# Changing an antibody Fv against dynein light chain Tctex-type 1

Target, dynein light chain Tctex-type 1 from Alveolata: MDDEGENEFVTEQVQEIAKHAINSTLTNVTYTREKVNQWCQQIIDSCLKELSKLDKPFKYCVTCIIMQKNGAPLHTAATAFWDTKTDGLCCMQVGNDTMDCIVTIYAMQI

Starting antibody Fv: VH: DVQLQESGPSLVKPSQTLSLTCSVTGDSRRSGIWSWIRKFPGNRLEYMGYVLFSGSTKYNPSLKSRISITRDTSKNQYYLDLNSVTTEDTATYYCANGSLKYWGQGTLVTVSA VL: DIVLTQSPATLSVTPGNSVSLSCRASQSVDKYLHWYQQKSHESPRLLIKYATELLSGIPSRFSGSGSGTDFTLSINSVETEDFGMYFCQQDDPGPYTFGGGTKLEIK

This is the structural model for those sequences.
Amino acid sequence: MDDEGENEFVTEQVQEIAKHAINSTLTNVTYTREKVNQWCQQIIDSCLKELSKLDKPFKYCVTCIIMQKNGAPLHTAATAFWDTKTDGLCCMQVGNDTMDCIVTIYAMQI
Amino acid sequence: DVQLQESGPSLVKPSQTLSLTCSVTGDSRRSGIWSWIRKFPGNRLEYMGYVLFSGSTKYNPSLKSRISITRDTSKNQYYLDLNSVTTEDTATYYCANGSLKYWGQGTLVTVSA
Amino acid sequence: DIVLTQSPATLSVTPGNSVSLSCRASQSVDKYLHWYQQKSHESPRLLIKYATELLSGIPSRFSGSGSGTDFTLSINSVETEDFGMYFCQQDDPGPYTFGGGTKLEIK
């Protein structure tokens, strides 16, 4: 159909990238204060690597939050002033027994 | 279109450092990952490593003590340094993007006395 | 490291016939298996990503199948421009590795 469809933001694709990055880093680990900064960096790097491999004309911003499960509530929101026809946003939450992880990915087409 | 071109010496002596440059044009995003790959005589391909636009790198463990990949984003150039070369490092060297969709032409580097 | 074993090493075919090239991984790579063509004096060209996704601009006679450990690249009705080397490559988990290649040559 339209070759420009290859360059579009695909929410499901970006969600799978985030989910894979979180699971690859946090599966079978237990919350450890000394390691959470390293885990955040690993997840962000994994996301940026896989997003780059899509070969789409986007600039990306990635944020990563890791929170220990201890009963405290967490609420977060994200938005941007952007082009709704070309740009996209993904927020992905994945947890394990001791942690929740929230990755937000912004994609702005250039 | 993204275009990549390798440059550097075609002959290097054993024990010296092999230094190559990858020049990238046609990429206005400047957000890519840039990889180095080599092809040995006999058609074996080896992934050497990459650099992110942030400067972070990841190297093939078999090369980690000898390899350095760096960047100059103002020139949109990416560099490979491979230390302490031997004749076993004779290969055609390619730069490529992170998905290995866009490749340079390749440059043959021969290591011999 | 993940070892990718390609077979056959050489495949001779008359143009117009169909062929299948095999790539077997030493452990599961899920769908993270990609196929490349390299002709003499050219750089590798990506044909198929994620085992089955044909890149734009690649002729529809190329297709890929498989997941996990066993993967196949199929060429329906080989044309003369298809002769050359074919490589599989995996990129999760690392380190990234390539198969040893299959040479497709005219019979």
């Amino acid at each position: 159909m339209d070759d420009e469809g290859e360059n579009e933001f695909v929410t499901e694709q970006v969600q799978e990238i985030a989910k894979h990055a979180i699971n690859s880093t946090l599966t079978n680990v237990t919350y450890t204060r000394e390691k959470v900064n390293q885990w955040c960096q690993q997840i962000i790097d994994s996301c940026l690597k896989e997003l780059s491999k899509l070969d789409k004309p986007f600039k990306y911003c990635v944020t990563c939050i890791i929170m220990q499960k201890n009963g405290a509530p967490l609420h977060t929101a994200a938005t941007a002033f952007w082009d709704t026809k070309t740009d996209g946003l993904c927020c992905m939450q994945v947890g394990n027994d001791t942690m929740d992880c929230i990755v937000t990915i912004y994609a702005m087409q250039i | 279109d993204v275009q990549l071109q390798e440059s550097g010496p075609s002959l290097v002596k054993p024990s010296q450092t092999l230094s190559l440059t990858c020049s990238v044009t046609g990429d206005s995003r400047r957000s890519g990952i840039w990889s180095w790959i080599r092809k040995f005589p006999g058609n074996r391909l080896e992934y050497m490593g990459y650099v992110l636009f942030s400067g972070s790198t990841k190297y093939n463990p078999s090369l980690k003590s000898r390899i350095s990949i760096t960047r100059d984003t103002s020139k949109n150039q990416y560099y490979l340094d491979l230390n302490s070369v031997t004749t076993e490092d004779t290969a055609t060297y390619y730069c490529a993007n992170g998905s290995l969709k866009y490749w340079g032409q390749g440059t043959l580097v021969t290591v011999s006395a | 490291d993940i070892v990718l074993t390609q077979s056959p090493a050489t495949l001779s075919v008359t143009p117009g016939n169909s062929v299948s090239l095999s790539c077997r991984a030493s452990q599961s790579v899920d769908k993270y298996l990609h196929w490349y063509q390299q002709k003499s004096h050219e750089s590798p060209r990506l044909l198929i990503k994620y085992a089955t996704e044909l890149l734009s601009g690649i002729p529809s006679r190329f297709s890929g199948s498989g997941s996990g450990t066993d993967f196949t690249l199929s060429i329906n009705s080989v044309e003369t421009e298809d002769f050359g080397m074919y490589f599989c490559q995996q990129d999760d988990p690392g380190p990234y590795t390539f198969g040893g290649g299959t040479k497709l040559e005219i019979k």

The site centers on the target's helix from Asp45 to Lys53 and the following loop, which holds Asp55, Lys56 and Pro57. Antibody residues carry H: or L: for the heavy or light chain and are numbered sequentially along each. Target residues have no prefix. Every structure and binding verdict here comes from computation rather than measurement.

## Trial 1: H:p.Ile33Ala

After H:p.Ile33Ala in CDR-H1, does binding to the target go down?

Prediction: No, it goes up relative to the starting design. Alanine rests against Lys49 just as isoleucine does, and nearby H:Arg30 gains contact with Pro57. Trimming the branched side chain may let the loop settle more comfortably. This variant becomes the current lead.

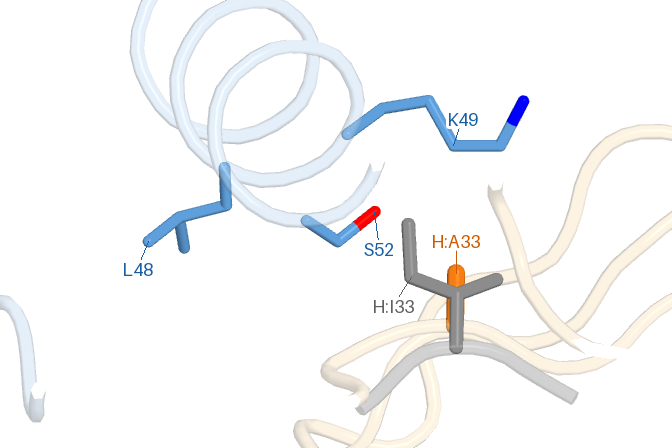
H:p.Ile33Ala beside Leu48, Lys49 and Ser52, with the old side chain gray, the new one orange and target residues blue. Throughout, dashed lines are the polar contacts of just the one model drawn; a bond that most other predictions lack is treated as absent in the text.

## Trial 2: L:p.Tyr96Asp

Is L:p.Tyr96Asp in CDR-L3 a gain, a loss or neutral for binding?

Prediction: A gain. Tyrosine hydrogen-bonds to Lys49, whereas aspartate has no lasting target contact, so the contacts do not explain the result. Longer-range attraction to the lysine is one possibility. The change is kept.

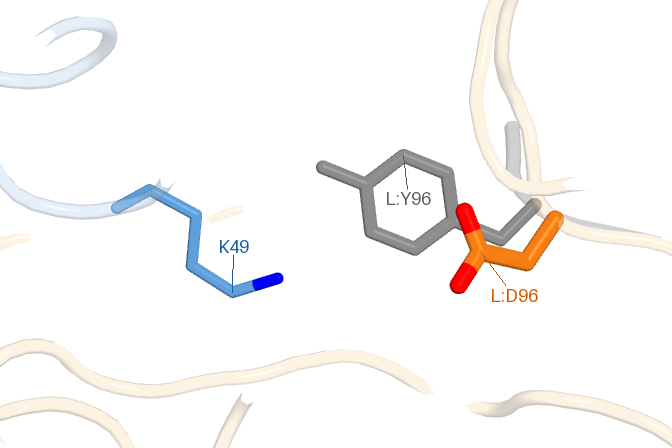
L:p.Tyr96Asp with the target's Lys49.

## Trial 3: H:p.Gly98Ala

Does H:p.Gly98Ala in CDR-H3 strengthen or weaken the complex?

Prediction: It strengthens it. Glycine only grazes Lys49, Ser52 and Lys53, while alanine sits against the latter two. The H:Gly32 backbone also gains a hydrogen bond to Ser52. The added methyl probably fills a small gap and may steady the loop. This change joins the current lead.

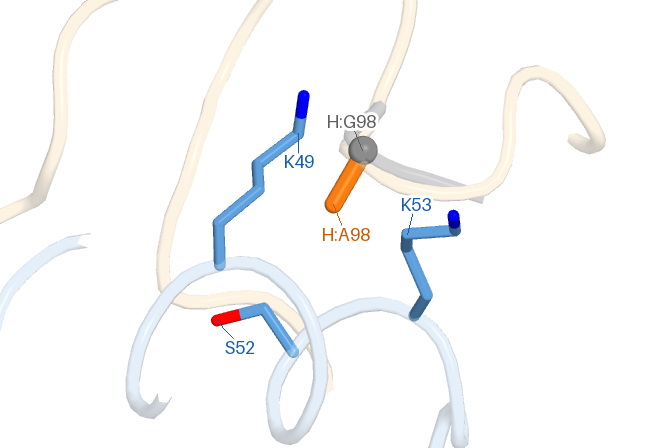
H:p.Gly98Ala near Lys49, Ser52 and Lys53.

## Trial 4: H:p.Leu100Gly

Would H:p.Leu100Gly in CDR-H3 hurt the antibody's grip?

Prediction: No, binding should hold about steady. Neither residue keeps a target contact, but others rearrange. L:Tyr50 gains hydrogen bonds to Glu50 and Lys53, and L:Asp96 forms a salt bridge with Lys49. Meanwhile H:Gly32 and H:Ala98 lose Ser52, and H:Ala33 loses Lys49. These shifts seem to cancel, and the current lead stays.

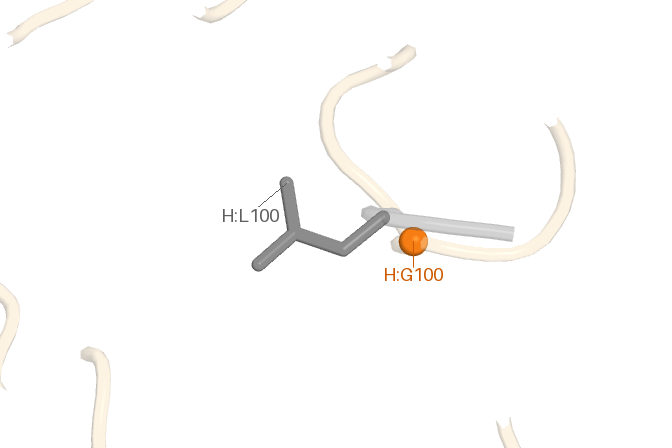
H:p.Leu100Gly, with no target residue close enough to draw.

## Trial 5: H:p.Ser54Thr

Could H:p.Ser54Thr in CDR-H2 weaken the interaction?

Prediction: Unlikely; it should stay similar. Neither serine nor threonine consistently reaches the target, so the extra methyl apparently has little to act on. The change is not adopted.

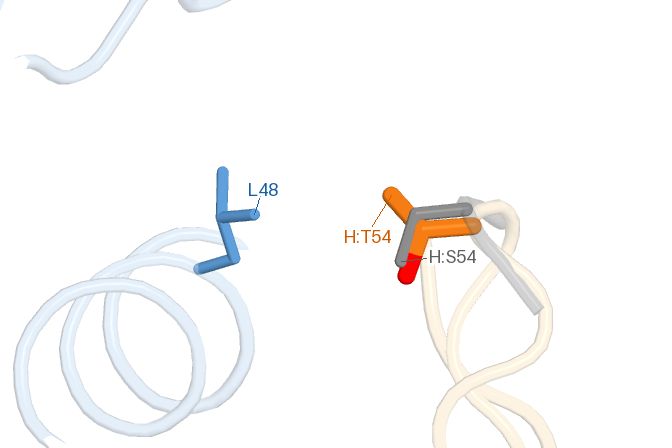
H:p.Ser54Thr with the target's Leu48.

## Trial 6: H:p.Arg30Gln, H:p.Tyr50Asp, H:p.Asn97Arg and L:p.Tyr32Lys

After these four changes, spanning the heavy-chain CDRs and CDR-L1, does binding go down?

Prediction: Yes, sharply. H:Arg30 hydrogen-bonds to Asn7 and the Asp55 backbone and lies against Lys56 and Pro57; glutamine keeps none of this. H:Arg97 loses asparagine's hydrogen bond to Asp55, despite its complementary charge. H:Asp50 replaces tyrosine's contact with Lys49 with a salt bridge, and L:Lys32 skims His20 and Glu50 instead of Glu16.

Losing hold of the target's loop may outweigh the new salt bridge and added light-chain contacts, but no single change can be blamed. All are dropped.

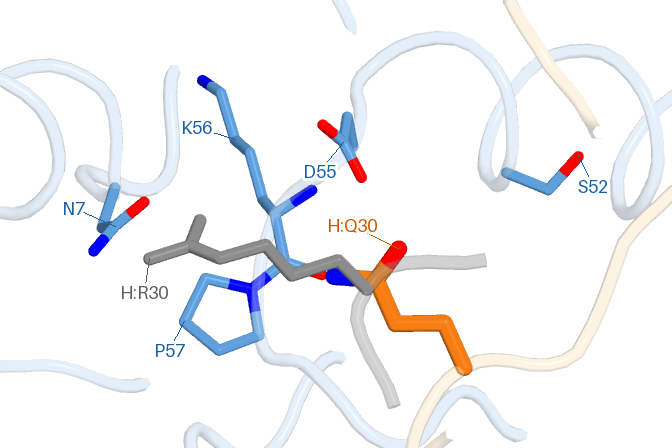
H:p.Arg30Gln near Asn7, Ser52, Asp55, Lys56 and Pro57.

## Trial 7: H:p.Tyr50Asp

Alone, is H:p.Tyr50Asp in CDR-H2 a gain, a loss or neutral?

Prediction: A large loss. Tyrosine lies against Lys49, but here aspartate makes no stable contact. The antibody shifts, bringing H:Phe53 against Leu48 and Lys49 while CDR-H1 loses contacts with Lys49, Ser52 and Pro57. Lysine has a long hydrocarbon stem, which the ring probably supports better than a short acid can. The current lead keeps tyrosine.

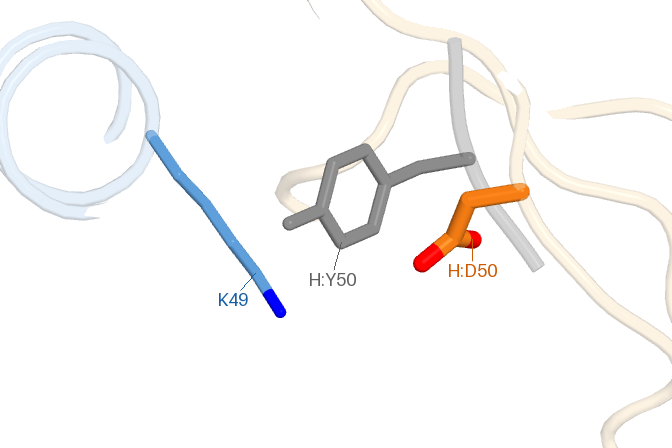
H:p.Tyr50Asp beside Lys49.

## Trial 8: H:p.Ala33Tyr

Does H:p.Ala33Tyr in CDR-H1 strengthen or weaken the complex?

Prediction: It weakens it greatly. Tyrosine reaches Ser52 and Lys53 as well as Lys49, yet H:Leu52 loses Lys49 and H:Ser56 loses its hydrogen bond to Asp45. The ring may wedge CDR-H2 away from the helix. Alanine outperforms both isoleucine and tyrosine, suggesting limited room, and it stays.

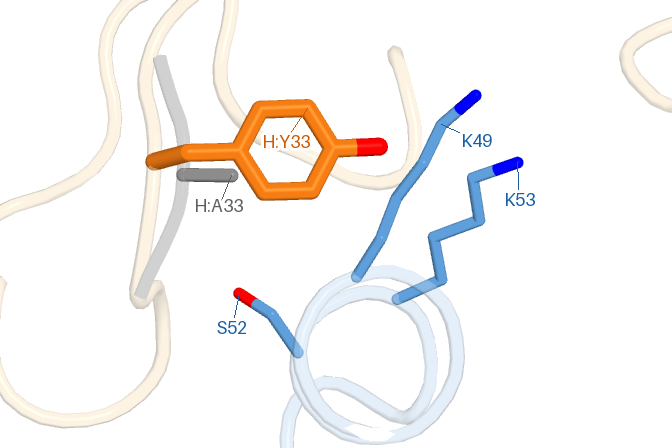
H:p.Ala33Tyr near Lys49, Ser52 and Lys53.

## Trial 9: H:p.Ser56Glu

Would H:p.Ser56Glu in CDR-H2 hurt the antibody's grip?

Prediction: Yes, it would weaken binding. Serine hydrogen-bonds to Asp45, whereas glutamate presses a negative charge against that acid. Repulsion and the lost bond likely outweigh a new hydrogen bond from the H:Ala33 backbone to Ser52. Serine is retained.

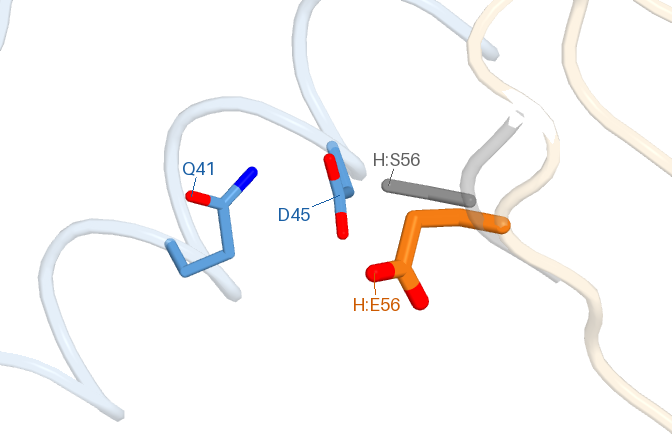
H:p.Ser56Glu near Gln41 and Asp45.

## Trial 10: H:p.Arg30Tyr, H:p.Ser31Ala, H:p.Tyr50Gly and H:p.Ala98Ser

Could these four changes across the heavy-chain CDRs weaken the interaction?

Prediction: Yes, they likely do. H:Tyr30 merely brushes Ser52 and Asp55, without arginine's hydrogen bonds. H:Ala31 loses a faint contact with Ser52, H:Gly50 no longer meets Lys49, and H:Ser98 only grazes Lys49 and Ser52 where alanine fits against Ser52 and Lys53.

The antibody moves, with H:Arg29 finding the Lys56 backbone and H:Phe53 finding Asp45 and Leu48. Removing the arginine and the ring plausibly loosens two anchors, though individual effects cannot be separated. None is kept.

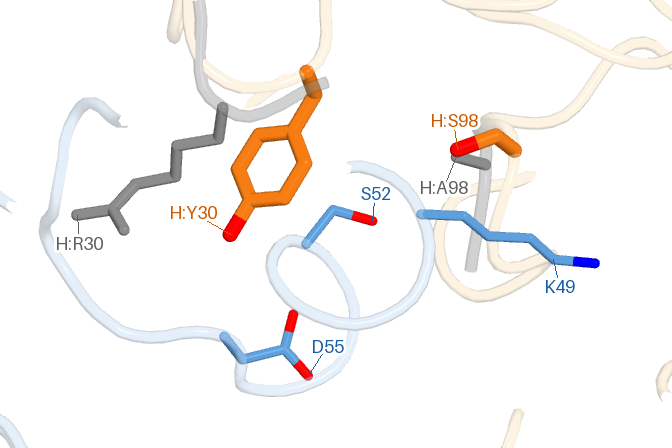
H:p.Arg30Tyr and H:p.Ala98Ser near Lys49, Ser52 and Asp55, with the old antibody laid onto the new pose.

## Trial 11: H:p.Leu52Arg

After H:p.Leu52Arg in CDR-H2, does binding go down?

Prediction: Yes, a long way. Leucine nestles against Asp45 and Lys49. Arginine forms a salt bridge with Asp45 and touches Leu48, but leaves Lys49, as do H:Ala33 and H:Tyr50. The H:Gly32 bond to Ser52 also disappears. Despite new light-chain contacts, the long, charged side chain seems to disrupt the snug fit around Lys49. Leucine stays.

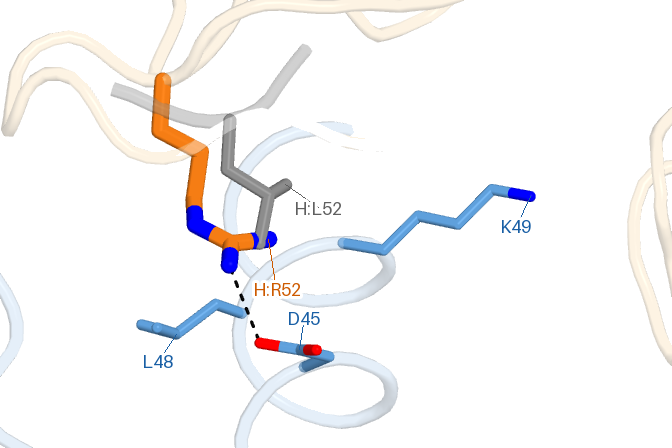
H:p.Leu52Arg near Asp45, Leu48 and Lys49.

## Trial 12: H:p.Ser99Asp

Is H:p.Ser99Asp in CDR-H3 a gain, a loss or neutral?

Prediction: A large loss. Both residues touch Lys53, but serine's hydrogen bond to Asp55 gives way to two negative charges close together. H:Asn97 loses its own bond to Asp55, and H:Ala33 loses Lys49. Repulsion probably unsettles this whole patch. The change is discarded.

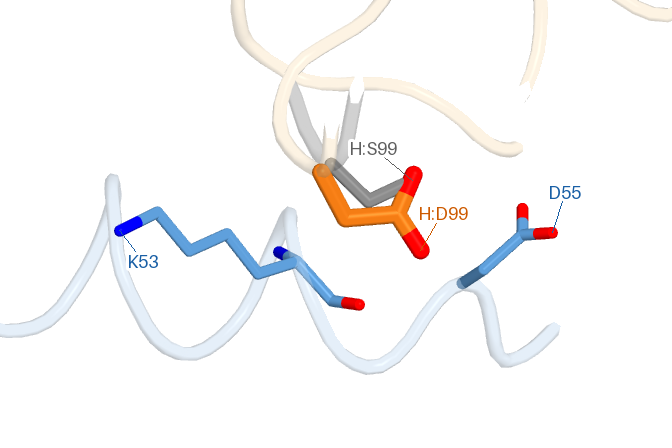
H:p.Ser99Asp beside Lys53 and Asp55.

## Trial 13: H:p.Phe53Asp, H:p.Ser54Thr, H:p.Leu100Gly and L:p.Glu53Thr

Do these four changes in CDR-H2, CDR-H3 and CDR-L2 strengthen or weaken the complex?

Prediction: They strengthen it. None of these positions holds a steady target contact before or after, apart from H:Thr54 brushing Leu48. L:Tyr50 gains hydrogen bonds to Glu50 and Lys53, and L:Asp96 pairs with Lys49, while H:Ala33 and H:Ala98 lose their contacts with the helix.

The same new bonds appear with H:p.Leu100Gly alone, which is about neutral, as is H:p.Ser54Thr. The contacts therefore leave the improvement unexplained, and no single change earns the credit. All four enter the current lead.

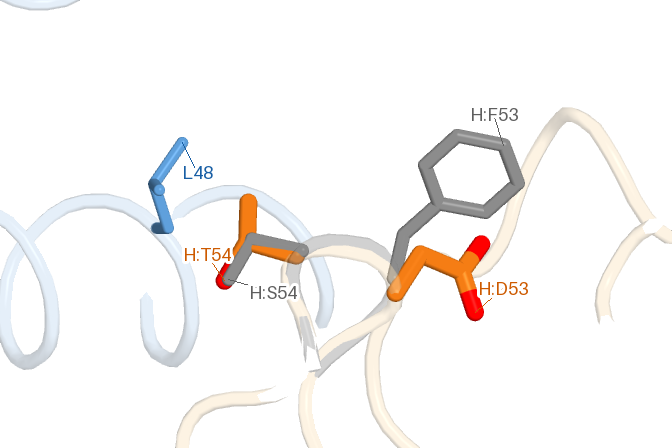
H:p.Ser54Thr and H:p.Phe53Asp with the target's Leu48.

## Trial 14: L:p.Asp91Leu

Would L:p.Asp91Leu in CDR-L3 hurt the antibody's grip?

Prediction: Yes, it would weaken binding. Aspartate forms a salt bridge with Lys53, which leucine hardly reaches. H:Ala98 gains contact with Lys49, but L:Tyr50 loses its hydrogen bonds and L:Asp96 its salt bridge. The acid appears to organize this polar network, a benefit exceeding the cost of sitting near Glu50. Aspartate stays.

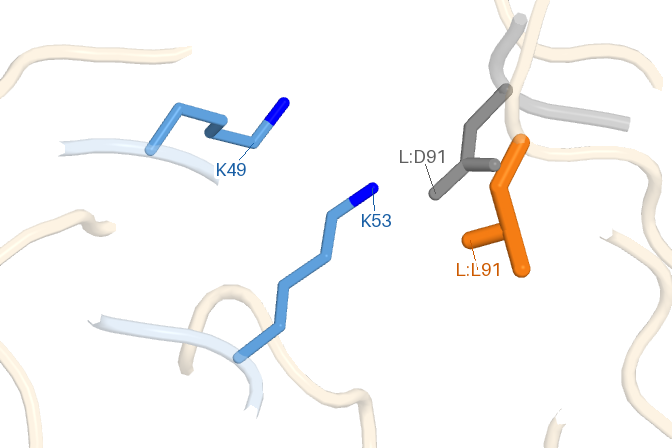
L:p.Asp91Leu near Lys49 and Lys53.

## Trial 15: H:p.Arg29Pro, H:p.Ser56Thr, L:p.Asp91Arg and L:p.Asp96Leu

Could these four changes in CDR-H1, CDR-H2 and CDR-L3 weaken the interaction?

Prediction: Yes, probably severely. In the current lead, H:Arg29 touches Ile110, H:Ser56 hydrogen-bonds to Asp45, and L:Asp91 and L:Asp96 pair with Lys53 and Lys49, respectively. The variant cannot be placed reliably on the target, so its contacts are unknown. Removing both acids and adding a positive charge near the lysines is a plausible cause, though not isolated. The set is dropped.

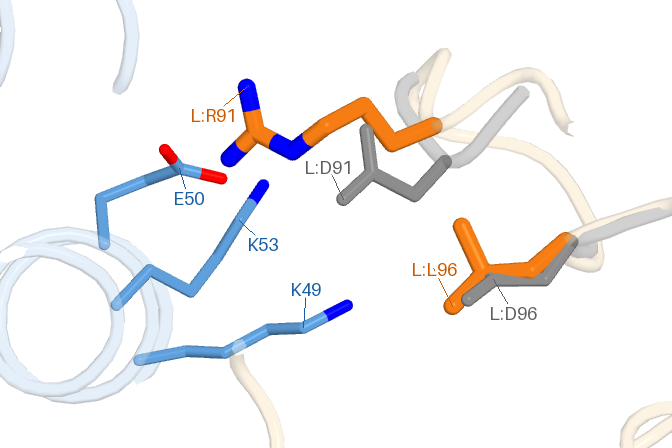
L:p.Asp91Arg and L:p.Asp96Leu near Lys49, Glu50 and Lys53, with the variant laid onto the earlier design's pose.

## The resulting design

The best design overall comes from trial 13: VH: DVQLQESGPSLVKPSQTLSLTCSVTGDSRRSGAWSWIRKFPGNRLEYMGYVLDTGSTKYNPSLKSRISITRDTSKNQYYLDLNSVTTEDTATYYCANASGKYWGQGTLVTVSA VL: DIVLTQSPATLSVTPGNSVSLSCRASQSVDKYLHWYQQKSHESPRLLIKYATTLLSGIPSRFSGSGSGTDFTLSINSVETEDFGMYFCQQDDPGPDTFGGGTKLEIK

It carries H:p.Ile33Ala, H:p.Phe53Asp, H:p.Ser54Thr, H:p.Gly98Ala, H:p.Leu100Gly, L:p.Glu53Thr and L:p.Tyr96Asp. Its interface is modelled with confidence, and its predicted binding is far better than the starting design's.

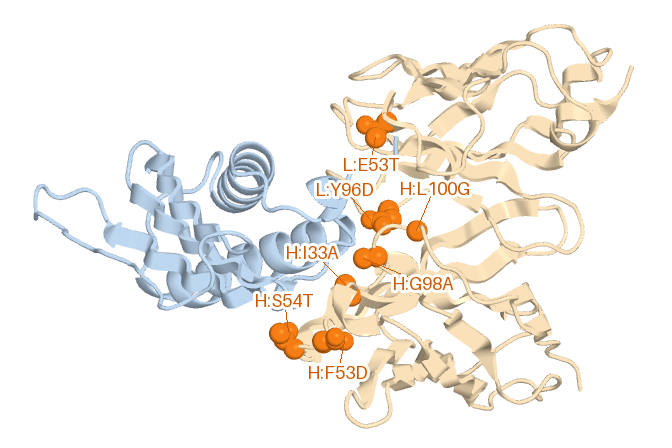
The whole final complex, with the target pale blue, the antibody pale orange and side chains that differ from the start as orange spheres.

## What does this target want from a binder?

The predictions favor surrounding Lys49 with an aromatic ring at H:50 and a compact hydrophobic side chain at H:52. Acids at L:91 and L:96 meet Lys53 and Lys49, supported by hydrogen bonds from L:Tyr50. Alanine is preferred at H:33 and H:98, although their direct contacts fade in the final model.

The target's acids suit small, neutral hydrogen-bond donors: H:Ser56 for Asp45, and H:Asn97 and H:Ser99 for Asp55. H:Arg30 spans Asn7 and the Asp55 to Pro57 loop and looks worth keeping, though it is never changed alone.

The predictions disfavor bulk at H:33, acids at H:56 or H:99, and removing the acid at L:91. They also disfavor trading the close fit at H:50 or H:52 for a charge, even one that looks complementary.